# Side-chain swaps at a nanobody interface with a HicB-like antitoxin

An aspartate projecting from a helix marked the binding site on the target, a HicB-like antitoxin domain-containing protein from a toxin-antitoxin system.

Target sequence: MRYVYPCNIEGNETDGDGFTAIFPDVNGAITGGFTFKEALINAEDCLVVALSACVDCYEELPTPSPYQKGQELLTVQPVIAAQLDLYTAMREQNIGLPQLAQRLGISEDAAAPLLSLDYRTPIGQVIEAMYAVGCAPAVTEQVA

Starting nanobody: EVQLVESGGGLVQAGGSLRLSCVASGIDISRDMLAWYRQPPGNERDWVATISPSATLYADSVKGRFTVSRDNAKNTLYLQMNSLEPEDTATYYCWDRRNHIWGQGTLVTVSS

Modelled complex:
């Protein structure tokens, strides 16, 4: 899967101190939970939030470091991965939302959800946008 | 109709504190990814912080000084700003990412 990031989840389950989850490759991406499972669920959400900040600032997505023993490998839902593919293609062409909207023949407000990193965005619309910028969707995105 | 309305801005001395509010109407923001942005005078809009149901992320320039929180019963997003500096002077906007709706902003002025 694309957009897979190692995450350090540290702590213990014996007392109320809980667990801390940190993404070494993603600046400021830190969260936690009272249990390991809670920290893991929160870390998945934290990754999407951190990548959304990169998209909002029109910045290059962070490059994942190689897996190290003891780390968890976390990723994003397929529809969010498709939106990140679209964003990456847009950055490569140095275009923003106005140009994407123009290519699709829609308003910027109608195009904005295509980069929202929201799992509720219809994947078919993201795929159409990827074709508009000359980006071939991955096999898993084509099925959805 | 979906609206976001910011309030709580004003004039404050350096080192002071302010709490901004962003009240949502026409949508339930409890599960939305929301953000605070600021636009310093004569400059581009800068990202400040983003909050989701279970995660919060801050720009490096505000970490440790600013805290974002959410009150789902009041459908309201907050920004607590402490240890304010003159460089924090800006119009502050809240933004609902999913719906692509911006508020009109609230001005914060920090004097030395």

That aspartate, target D45, met two serines in the binder's CDR2 loop, while CDR3 reached target D56 and the stretch from D109 to R120. All structures and outcomes described here were predicted by computation, and none was measured. Numbering is sequential along each chain, and residues belong to the binder unless marked as the target's. Each mutant was built on and compared with the working design, the best so far, and replaced it only by ranking better.

## CDR2 and the loops around it

The first mutant carried S54T, at a serine that touched target N42 and made two hydrogen bonds to target D45. Computed binding held level. Threonine still bonded to that aspartate, suggesting that either hydroxyl side chain could serve.

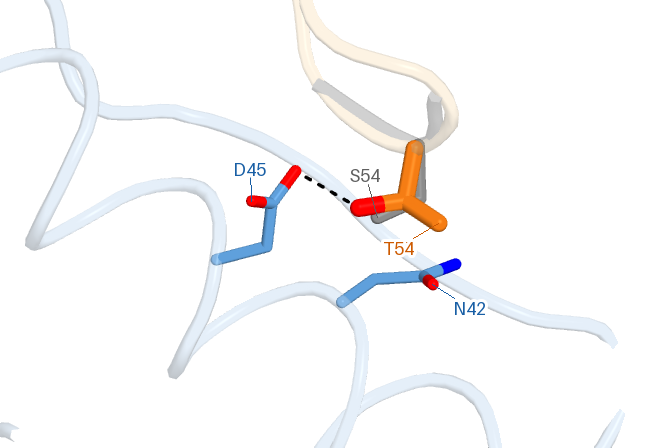
S54T beside target N42 and D45, with the old side chain gray, the new one orange and target residues blue. In every panel, a dashed line is a polar contact in that particular model; the discussion ignores those that don't recur across predictions.

M33F and A55F replaced a methionine lying against target V49 and S52 and an alanine against target C46 and V49. This mutant ranked far worse. No reliable pose emerged; one or both rings may have been too bulky to fit against the helix.

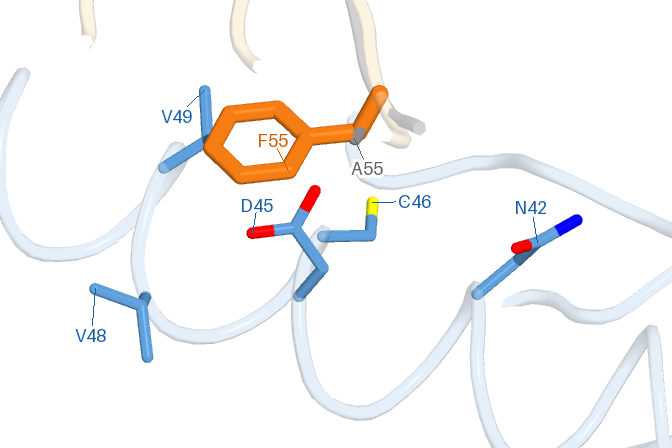
A55F laid onto the earlier pose, near target D45, C46 and V49.

M33E changed the same methionine, while R97L removed an arginine that formed a salt bridge with target D56 and hydrogen bonds to the backbone of target L115 and S116. The ranking hardly moved. However, the binder sat differently, with E33 bonded to target T31 and L97 against target V49, so the tie said little about either swap in the original pose.

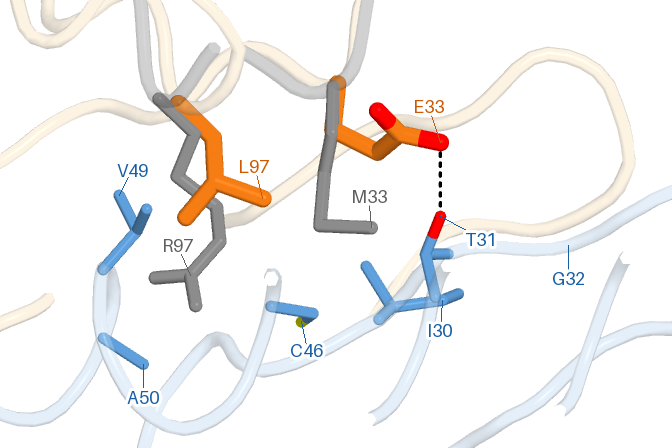
M33E and R97L near target T31 and V49, with the old binder laid onto the new pose.

S52A removed a hydroxyl bonded to target D45, and A55I enlarged the alanine beside target C46 and V49. The pair made a poorer predicted binder. Its placement was uncertain, and although crowding by isoleucine was plausible, neither swap was tested alone.

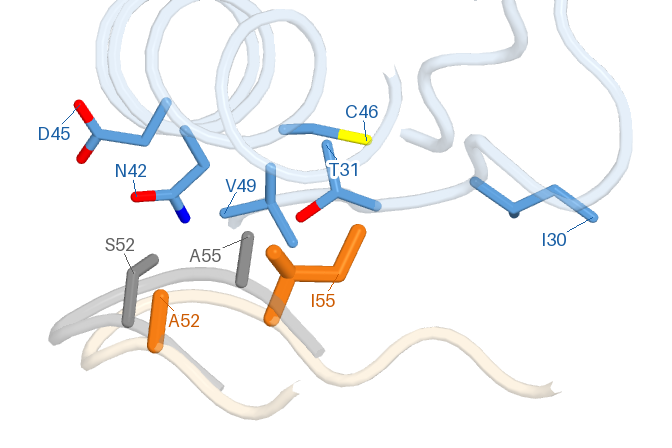
S52A and A55I near target D45, C46 and V49.

M33G stripped away the side chain touching target V49 and S52, while A55Y put a tyrosine where alanine had met target C46 and V49. Computed binding went down sharply. With no dependable pose, lost packing could not be separated from excess bulk.

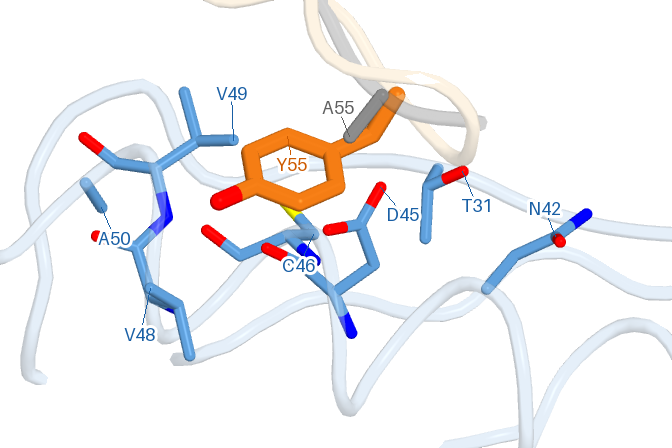
A55Y superimposed on the earlier pose, among target C46, V49 and A50.

S54E exchanged a serine bonded to target D45 for glutamate. The swap was predicted to destabilize the complex greatly. Its contacts were unresolved, but trading a hydrogen-bond donor for a negative charge beside an aspartate probably caused repulsion.

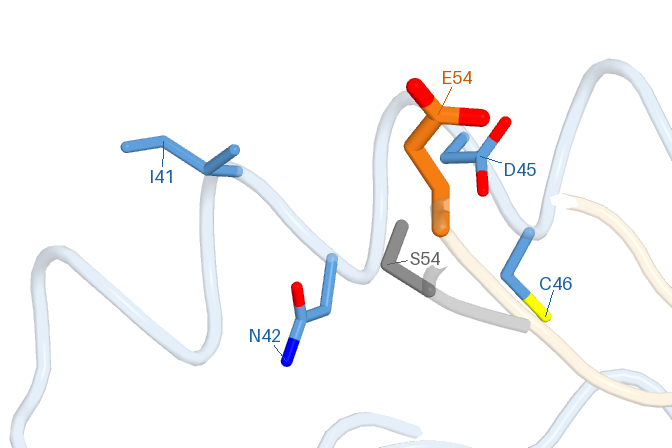
S54E placed on the earlier pose, beside target N42 and D45.

S52K replaced the other serine bonded to target D45, and H100L replaced a histidine resting on target D109 and A112. The result was a much poorer predicted binder, with no settled pose. Lysine may have been too long despite its complementary charge, though the leucine could also have contributed.

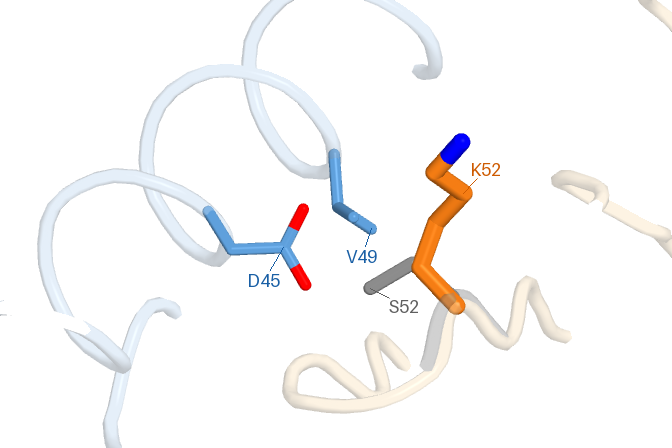
S52K laid onto the earlier pose, with target D45 and V49.

S52I, made alone, put isoleucine in place of that hydrogen-bonding serine. It ranked far worse and could not be placed reliably. A branched, nonpolar side chain likely fitted badly so close to target D45.

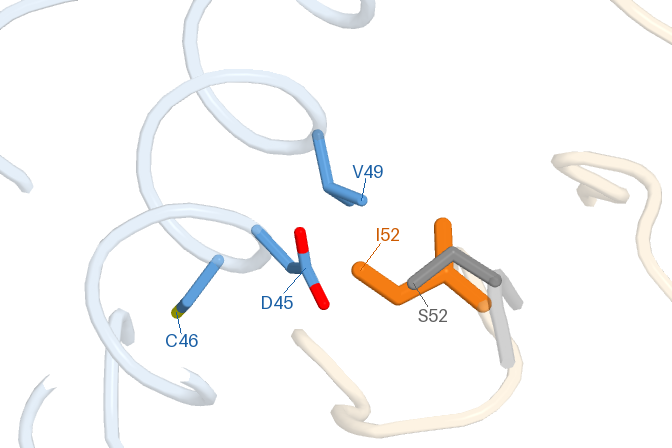
S52I near target D45, C46 and V49.

P53R changed a proline that only grazed target D45. Computed binding went up, and R53 joined the working design. Arginine made equally little contact, so the contacts did not explain the gain; longer-range attraction to the acidic target or a freer backbone may have helped.

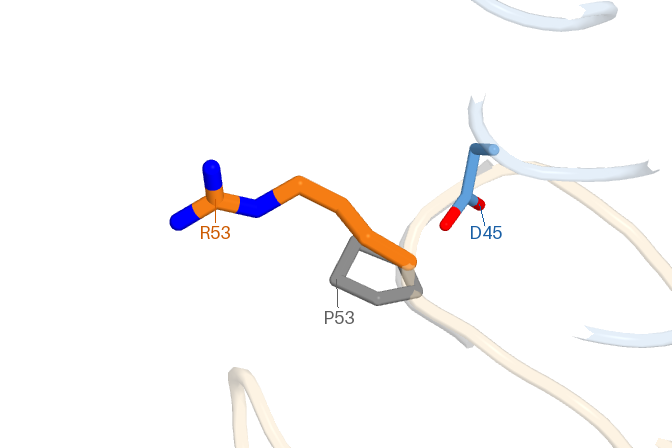
P53R beside target D45.

## CDR3 and the target's far segment

R97N shortened the arginine that linked target D56 with the backbone of target L115 and S116. Computed binding went down steeply. No trustworthy pose remained, presumably because asparagine lacked the charge and reach to hold the original arrangement.

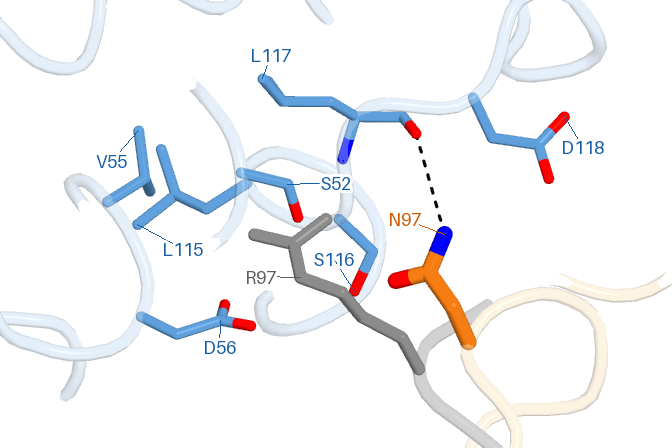
R97N among target D56, L115 and S116.

R98Y replaced an arginine touching target D118 but close to the like charge of target R120, and H100N replaced the histidine on target A112. This mutant ranked far better, and both swaps were kept. Y98 lay against target P113, D118 and R120, while N100 added a hydrogen bond to target D109. Relieved repulsion, ring packing and the new bond could each have contributed, apparently outweighing the loss of R97's bond to target L115.

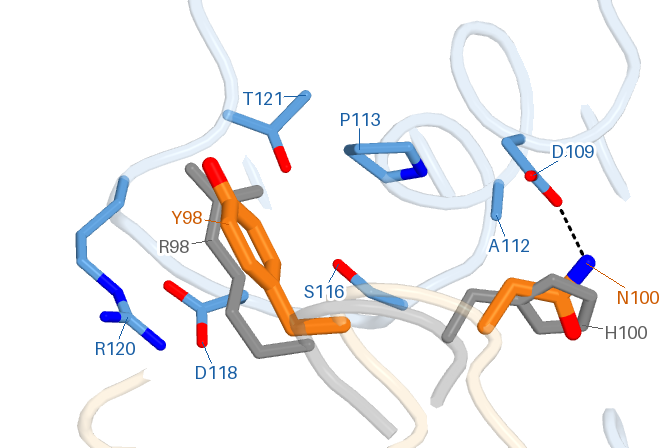
R98Y and H100N with target D109, P113, D118 and R120.

## The target helix and its flanks

R31P removed another arginine near target R120, to which it made a backbone hydrogen bond, and L57I reshaped a leucine touching target G28, V49 and A50. Together they were predicted to stabilize the complex and were carried forward. P31 kept the backbone bond without the like charge, and I57 met target A29 in place of G28. Either change could have accounted for the gain.

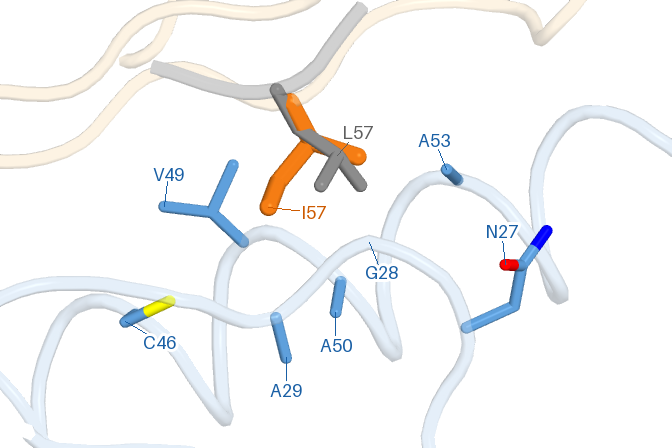
L57I near target G28, A29, V49 and A50.

S52N and S54G replaced both serines bonded to target D45. Computed binding went down. N52 rested on target V49, and G54 made no lasting contact. A new salt bridge from R53 to target D45 seemingly failed to offset the lost hydrogen bonds or the added size at position 52.

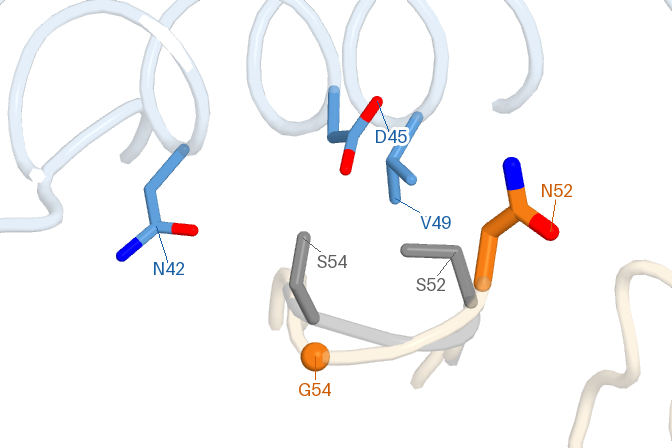
S52N and S54G beside target N42, D45 and V49.

I57V trimmed one carbon from the isoleucine on target A29, V49 and A50. The mutant ranked about the same, so I57 stayed. Valine retained the contacts with target V49 and A50, which were perhaps the more important ones.

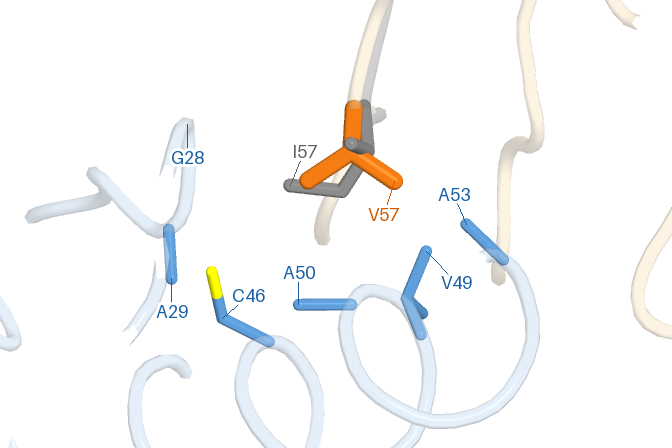
I57V near target A29, V49 and A50.

S52G removed the side chain of one serine bonded to target D45, leaving S54 intact. It gave a better predicted binder and became the working design. Glycine itself scarcely met the target, but R53 gained a backbone hydrogen bond to target D45, S54 bonded to target N42, and M33 reached target L117. The extra room or flexibility probably let the loop settle closer.

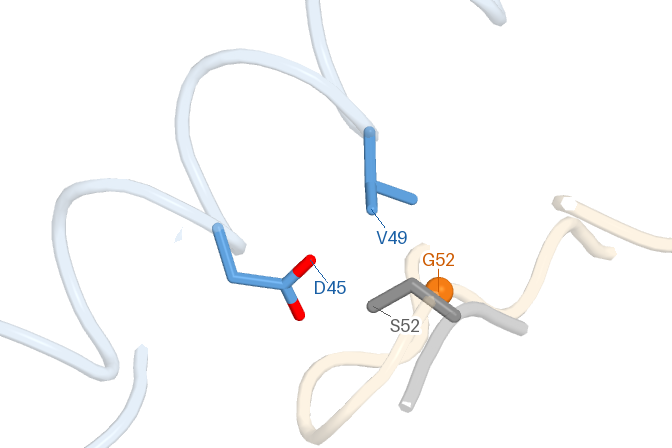
S52G with target D45 and V49.

M33L exchanged the methionine now touching target V49, S52 and L117 for leucine. Computed binding was essentially unchanged, and methionine was retained. Leucine only brushed target V49 and S52, suggesting that close packing here added little.

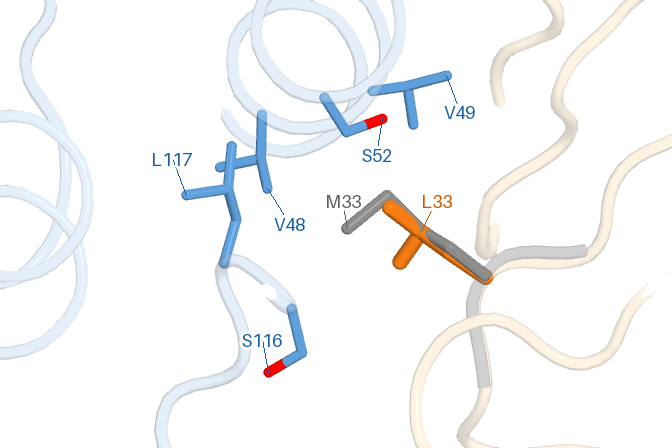
M33L near target V49, S52 and L117.

M33D placed an acid at that position, while R97P removed the arginine engaging target S52, D56, L115 and S116. The pair was predicted to destabilize the complex severely, and no clear pose was found. Losing the arginine's network was a likely cause, though the new acid or proline's rigidity may have shared in it.

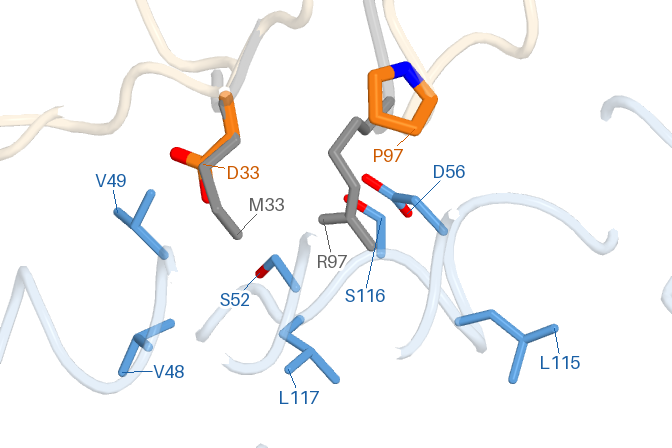
M33D and R97P among target V49, D56, L115 and S116.

I57G deleted the side chain covering target A29, V49 and A50. The mutant ranked worse. Glycine barely reached target V49, P31 lost its bond to target R120, and M33 lost target V49 and L117. Although Y37 and A55 gained contacts, the binder appeared to need a nonpolar side chain here to seat well.

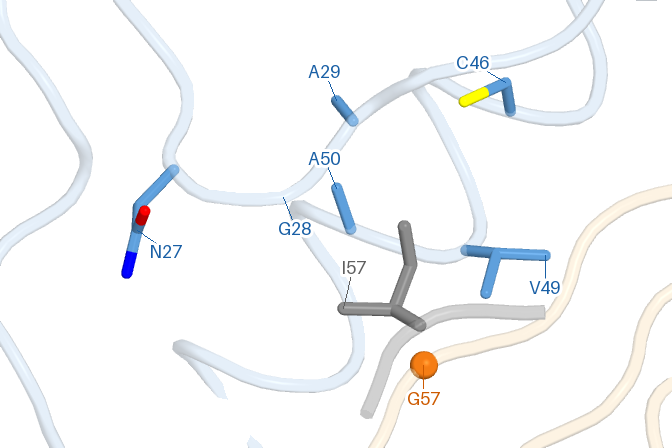
I57G beside target A29, V49 and A50.

## What the target wants from a binder

The best design combined R31P, S52G, P53R, L57I, R98Y and H100N. It ranked far better than the starting nanobody, and its interface was predicted with confidence.

Final sequence: EVQLVESGGGLVQAGGSLRLSCVASGIDISPDMLAWYRQPPGNERDWVATIGRSATIYADSVKGRFTVSRDNAKNTLYLQMNSLEPEDTATYYCWDRYNNIWGQGTLVTVSS

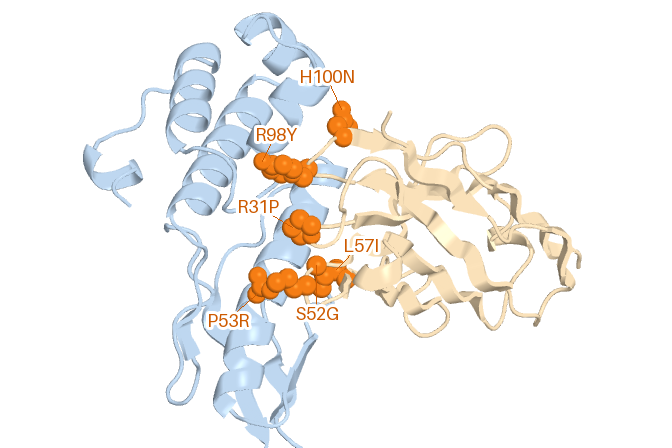
The final complex, with the target pale blue, the binder pale orange and side chains that differ from the start as orange spheres.

Around target D45, the predictions favored hydrogen bonds from a compact CDR2, with glycine at 52, arginine at 53 and a small hydroxyl side chain at 54. Alanine remained preferred at 55, although larger residues were tried only in pairs. Target V49 and A50 suited an aliphatic side chain at 57, while position 33 accepted methionine or leucine.

In CDR3, the favored pose used arginine at 97 to bridge target D56 and the backbone of target L115 and S116. Uncharged proline at 31 and tyrosine at 98 faced target R120, and asparagine at 100 bonded to target D109, each supported only by a paired swap. W47, T50, D60 and W95 also made contacts but were never varied.

The predictions argued against bulk at 52 and probably 55, an acid at 54, glycine at 57, loss of the arginine at 97 in this pose and, more tentatively, positive charge beside target R120.